Fitting a minibinder to a Fic family protein

The target is a Fic family protein from Hyphomicrobiales, and the sequence used here may cover just one domain of it.

Target sequence: MMFDDNWDLINGEAAHKIEHLNATNVVNLLEAVIIFYLEHIRLGRPASPPDPSVLREFHRAGTILLLASPGIYRREEVCVGNRATGVIVHQPPPWAEVEGHVETLFRELSEIWTIGDALDAAAYALWRINWVHPFKNGNGRTARAFAYTCLCAKLAVVLPGAPTVIDQIMATRERLGACLKQGDDTFAASGKADLSAMKAYLFELLQIQIASLDEPEQT

The binder is a helical miniprotein of 88 residues.

Starting design: RRRFSLEDVVAFVSLFRDNIRDRTDLRAFVFYLQELLDDPPEDDLTDDQIRKLRRILKSALMLLVDEERGGDDDAVEEFREAMDEFLS

The site includes a target helix running from Phe203 to Leu213 and a neighbouring stretch, mostly loop, from Leu155 to Pro160, with Asp117 to Leu119 at one edge. The binder meets it with its second and third helices. Nothing here has been measured: every structure and effect comes from computational prediction. Each variant is built on, and compared with, the best design so far, called the template. Substitutions always refer to the binder.

The first variant is p.Asp66Met, in helix 3, and its predicted effect is positive. The aspartate only grazes the target's Phe203, whereas methionine rests against the ring, and the binder's Arg69 gains contact with the target's Leu119. A flexible, nonpolar side chain is probably a better neighbour for an aromatic ring than a carboxylate, which prefers water. This becomes the template.

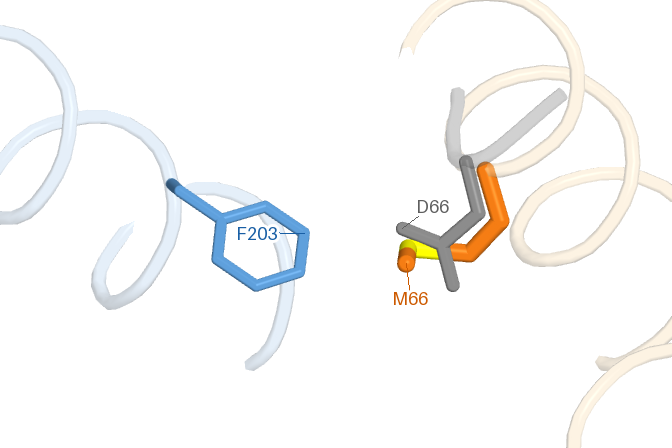
The p.Asp66Met substitution beside target Phe203, with the old side chain in gray, the new one in orange and the target in blue. In every panel, a dashed line is a polar contact in that particular model; a bond that most other predictions lack is treated as absent in the text.

Next come p.Leu61Thr and p.Met62Gln, both in helix 3, and the predicted effect is neutral. Leu61 lies against the target's Val157, Pro160 and Ile210, and the smaller threonine keeps only the latter two. Position 62 exchanges nonpolar contact with Phe203, Gln207 and Ile210 for a hydrogen bond to Gln207, while the binder's Arg54 finds the backbone of target Leu213. The new hydrogen bonds may offset the lost packing. The template stays.

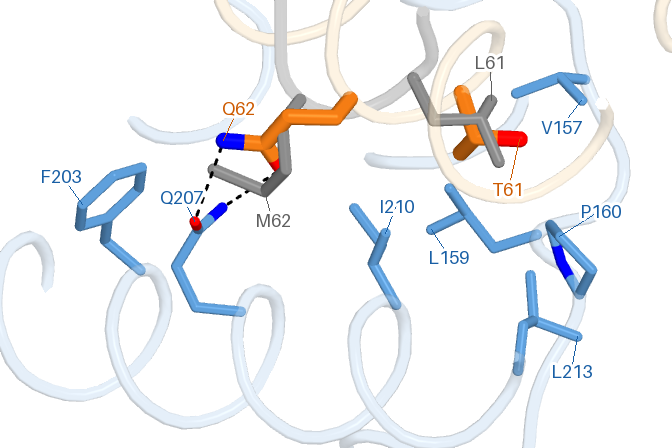
The p.Leu61Thr and p.Met62Gln substitutions, with target residues including Val157, Pro160, Gln207 and Ile210.

Pairing p.Arg23Lys in helix 2 with p.Arg69Glu in helix 3 gives a variant that comes out far behind in the prediction. Position 23 loses its faint contact with the target's Leu155. Arg69 touches the target's Leu119 and Phe203, although it sits near the similarly charged Lys199. Glutamate lets go of Phe203 and meets a like charge of its own in Asp117, and the binder's Glu68 loses its salt bridge to target Lys154. Added negative charge at this edge is a plausible cause, but the lysine may share the blame.

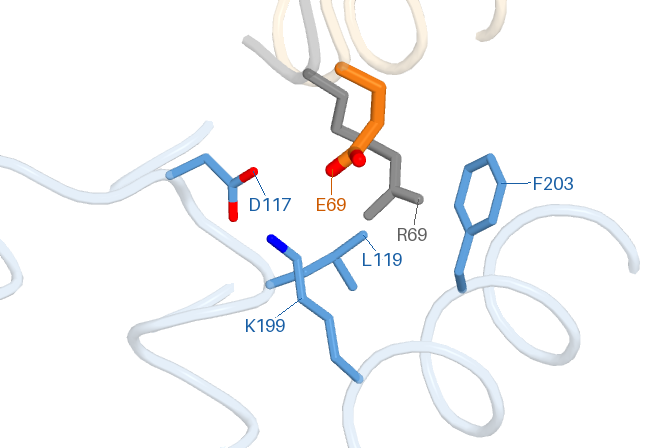
The p.Arg69Glu substitution, with target Asp117, Leu119, Lys199 and Phe203.

With p.Arg54Glu, p.Met62Gln and p.Glu68Arg, all in helix 3, the predicted effect is strongly negative. Arg54 gives up a salt bridge to the target's Glu215. Glu68 has a salt bridge to the target's Lys154, a hydrogen bond to the backbone of Ala118 and contact with Asp117, while arginine there holds on to nothing. Gln62 touches Ile210 but makes no hydrogen bond to Gln207. Both charge reversals undo an attractive pairing, so they are the likelier culprits, though neither is tested alone.

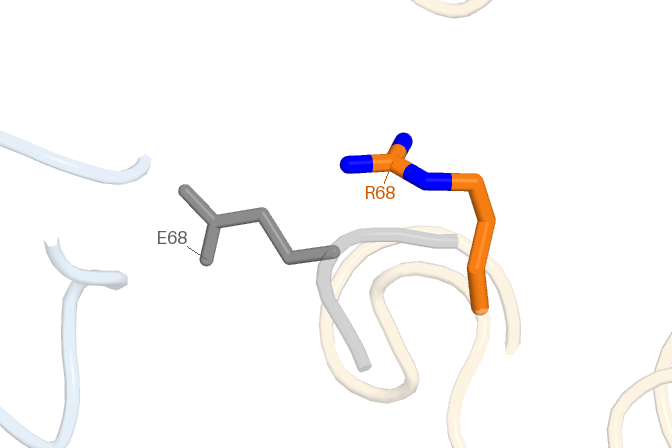
The p.Glu68Arg substitution, with the old binder superimposed on the new pose and no target residue near enough to draw.

On its own, p.Leu61Met comes out behind in the prediction. Methionine reaches the same target residues as leucine, Val157, Pro160 and Ile210, and the binder's Arg69 slips off Phe203. The contacts do little to explain the loss. Perhaps a longer, unbranched side chain fits this spot less well.

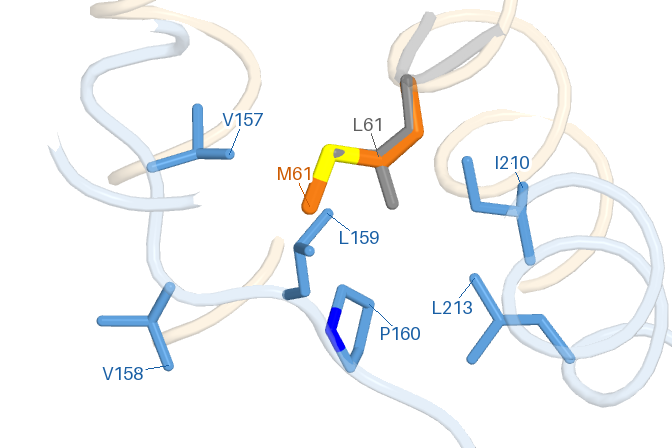
The p.Leu61Met substitution, with target residues including Val157, Pro160 and Ile210.

Shortening a helix 3 side chain with p.Glu68Asp leaves the prediction essentially unchanged. Aspartate keeps the contact with the target's Asp117 and the hydrogen bond to the Ala118 backbone, but no longer pairs with Lys154. That salt bridge therefore looks dispensable. The template keeps its glutamate.

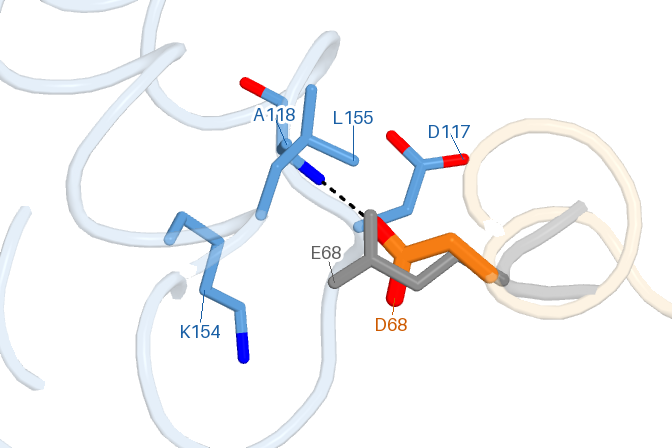
The p.Glu68Asp substitution, with target Asp117, Ala118, Lys154 and Leu155.

Another helix 3 variant combines p.Leu64Phe, p.Glu68Tyr and p.Arg69Leu, and it falls far behind in the prediction. Phenylalanine settles against the target's Leu155 and Val157, which leucine only brushes. Tyrosine adds contact with Leu155, but exchanges the Ala118 hydrogen bond and Lys154 salt bridge for a hydrogen bond to the Lys154 backbone. Leu69 stays on Leu119 and Phe203 and also touches Asp117. Meanwhile, binder Leu61 loses target Val157, and binder Val65 shifts from Leu155 toward Ile210. The bulky rings may be pushing the helix out of its seat.

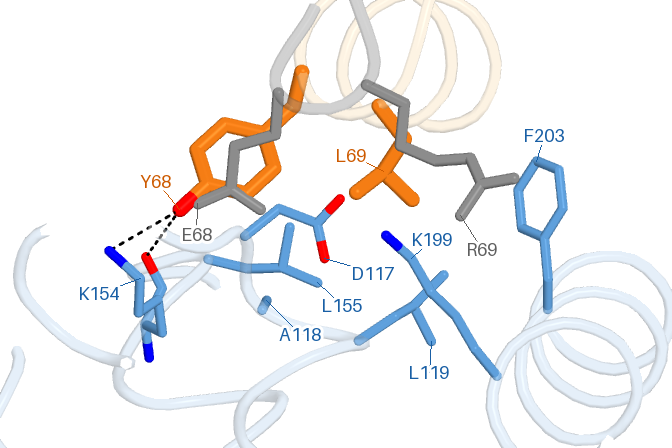
The p.Glu68Tyr and p.Arg69Leu substitutions, with target residues including Asp117, Ala118, Leu119, Leu155 and Phe203.

For p.Arg23Lys together with p.Leu61Arg, the predicted effect is heavily negative. The binder adopts a different pose, and neither new residue keeps a stable contact. Leu61 occupies a nonpolar patch formed by the target's Val157, Pro160 and Ile210, where burying a long, charged arginine would be costly. That seems the natural explanation, but Lys23 has now appeared in two large setbacks and cannot be cleared.

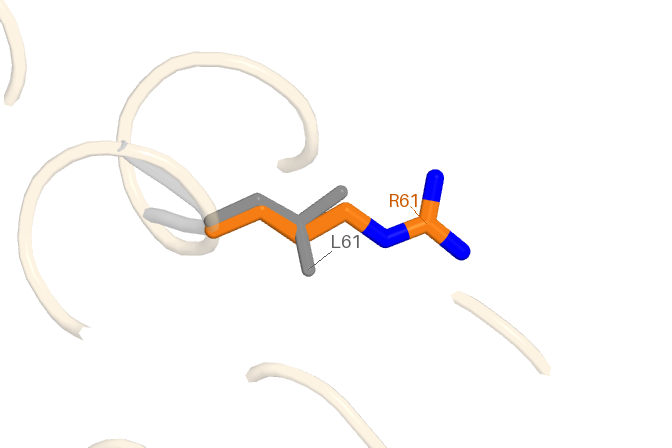
The p.Leu61Arg substitution, with the old binder overlaid on the new pose and no target residue within drawing distance.

The combination of p.Val30Lys in helix 2 with p.Lys58Val and p.Val65Phe in helix 3 comes out a long way behind, and the prediction cannot place the binder reliably. The template's contacts suggest some reasons. Lys58 lies along the target's Ile210, Ala211 and Leu213 and forms a salt bridge with Asp214, which valine cannot do. Val65 nestles among Leu155, Phe203 and Leu206, where a ring may not fit, and Lys30 would bring a charge near Val157. Their separate effects are unknown.

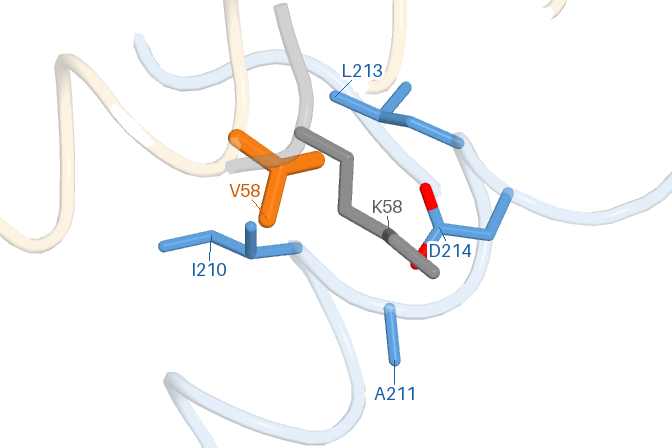
The p.Lys58Val substitution, with target Ile210, Ala211, Leu213 and Asp214.

A variant carrying p.Arg1Met, p.Leu61Thr and p.Glu68Asp comes out ahead in the prediction. Position 1, at the binder's N-terminus, has no lasting target contact in either form. Thr61 again keeps Pro160 and Ile210 and releases Val157. Asp68 retains the Ala118 hydrogen bond and touches Leu155, though it loses the Lys154 salt bridge and sits near the like charge of Asp117. The binder's Gln34 and Leu57 now reach target Pro160 and its Leu64 reaches Val157, while its Val65 leaves Leu155. Shorter side chains may let the helices settle closer, but no single substitution can take the credit. All three enter the template.

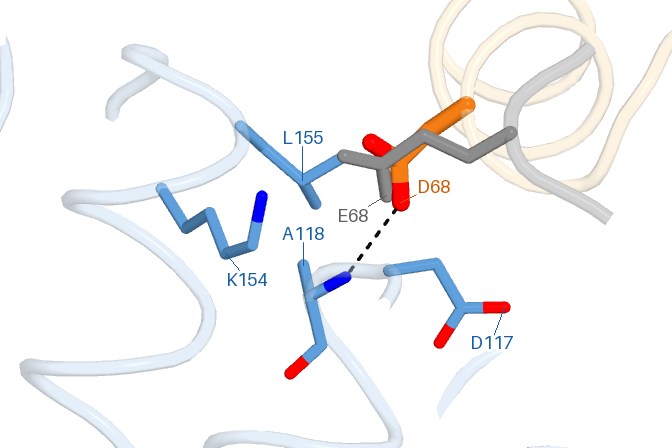
The p.Glu68Asp substitution, with Asp117, Ala118, Lys154 and Leu155 of the target.

Adding p.Arg27Ile in helix 2 and p.Met62Gln in helix 3 has a positive predicted effect. Isoleucine gives up arginine's hydrogen bond to the target's Leu155 backbone, keeps contact with Ala156 and gains Leu38, a fitting partner for a nonpolar side chain. The binder's Arg23 takes over the bond to Leu155. Gln62 trades contact with Ile210 for a hydrogen bond to Gln207, binder Arg54 bonds to the Leu213 backbone, and binder Val65 returns to Leu155, although Gln34 leaves Pro160. The pair seems to add nonpolar contact at one spot and polar pairing at another, and both are carried forward.

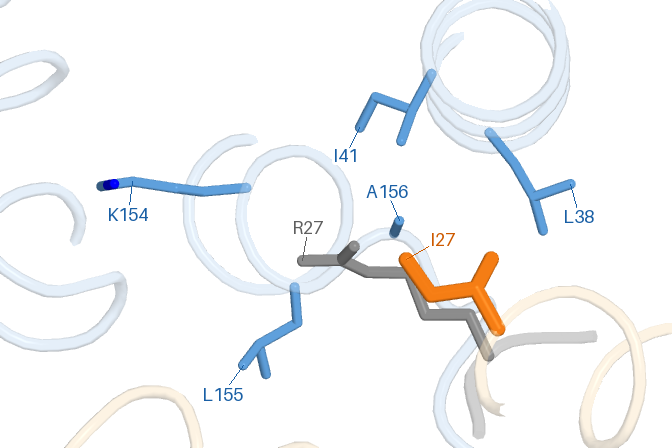
The p.Arg27Ile substitution, with target Leu38, Ile41, Lys154, Leu155 and Ala156.

The prediction stays about level with p.Asp39Ser, p.Glu67Met and p.Arg69Met. Neither position 39, in a loop, nor position 67, in helix 3, engages the target before or after. Met69 lies against the target's Leu119 and Phe203 just as arginine does, suggesting that the long nonpolar stem matters more here than the positive charge. The template is retained.

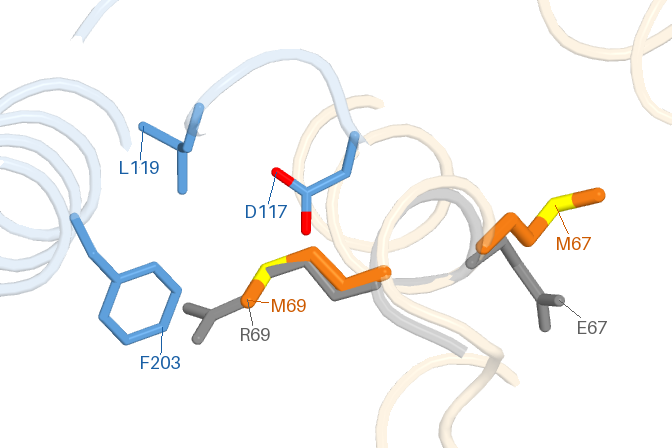
The p.Arg69Met and p.Glu67Met substitutions, with target Asp117, Leu119 and Phe203.

Together, p.Thr24Asp, p.Pro41Ala and p.Asp44Ser have a neutral predicted effect. Thr24, in helix 2, rests on the target's Arg42, while aspartate only skims Ile41 and forms no salt bridge. The two loop positions stay clear of the target. Binder Ile27 loses Leu38, and binder Arg54 gains a salt bridge to Glu217. These shifts may cancel, and none of the substitutions is kept.

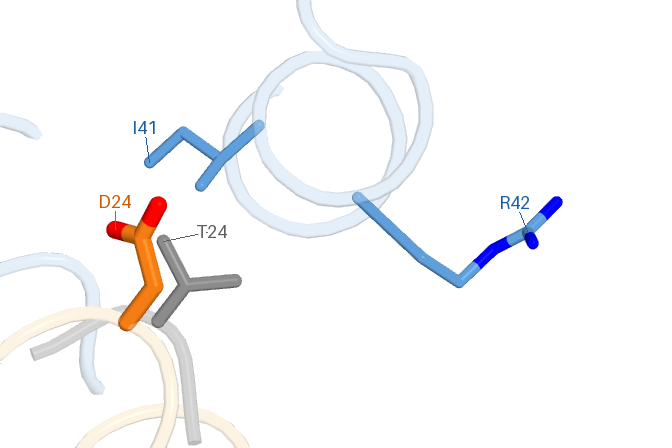
The p.Thr24Asp substitution, with target Ile41 and Arg42.

With p.Val30Ile, in helix 2, the design comes out neither ahead nor behind. Isoleucine, like valine, makes only glancing contact with the target's Val157, so the extra carbon appears to fill nothing useful. A few neighbouring contacts rearrange, and valine stays.

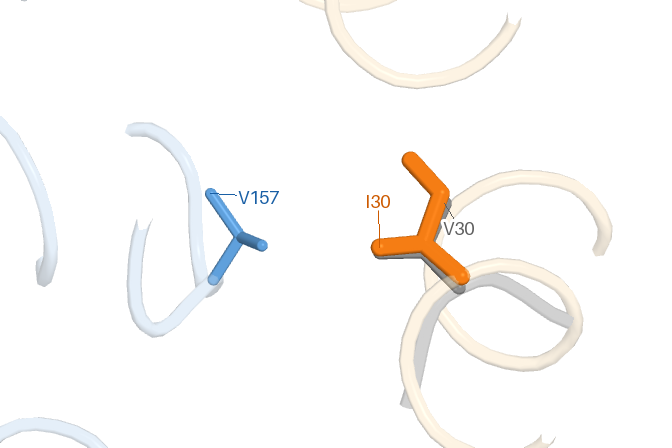
The p.Val30Ile substitution beside target Val157.

The substitution p.Val9Ala makes no real difference to the prediction. It lies in helix 1, where neither side chain engages the target, and the only gain is a contact between binder Arg54 and target Leu213. The template is unchanged.

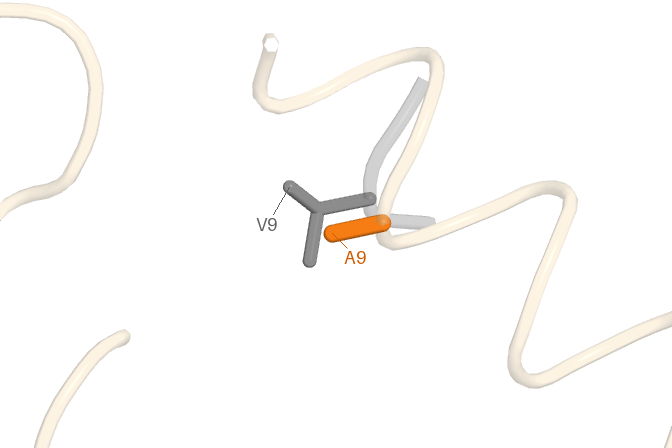
The p.Val9Ala substitution, with no target residue close enough to show.

The best design overall carries p.Arg1Met, p.Arg27Ile, p.Leu61Thr, p.Met62Gln, p.Asp66Met and p.Glu68Asp. It comes out far ahead of the starting design in the prediction, with a confidently modelled interface.

Final design: MRRFSLEDVVAFVSLFRDNIRDRTDLIAFVFYLQELLDDPPEDDLTDDQIRKLRRILKSATQLLVMEDRGGDDDAVEEFREAMDEFLS

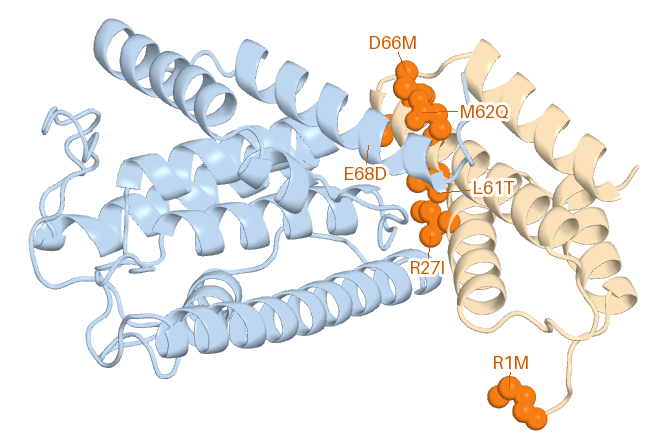
The whole final complex, with the target in pale blue, the binder in pale orange and side chains that differ from the start as orange spheres.

The predictions favor a binder whose third helix covers the target's nonpolar surface with modestly sized side chains. Leu57 and a compact residue at 61, threonine in the best design, meet Pro160, while Leu64 meets Val157 and Val65 sits against Leu155 and Leu206. Methionine at 66, against Phe203, is the one gain traced to a single substitution. Position 69 suits a long side chain, arginine or methionine, across Leu119 and Phe203. From helix 2, Ile27 and Phe31 cover the target's Leu38.

Around that core, the favored design places polar partners: Lys58 for target Asp214, Gln62 for Gln207, and an acidic residue at 68 for the Ala118 backbone. The binder's Arg23, Gln34 and Arg54 bond to the backbone at Leu155, Val158 and Leu213, respectively.

The predictions argue against methionine at 61. With less certainty, because these changes come only in groups, they also discourage arginine at 61, charge reversals at 54, 68 and 69, aromatic rings at 64, 65 and 68, lysine at 23 or 30, and the loss of Lys58.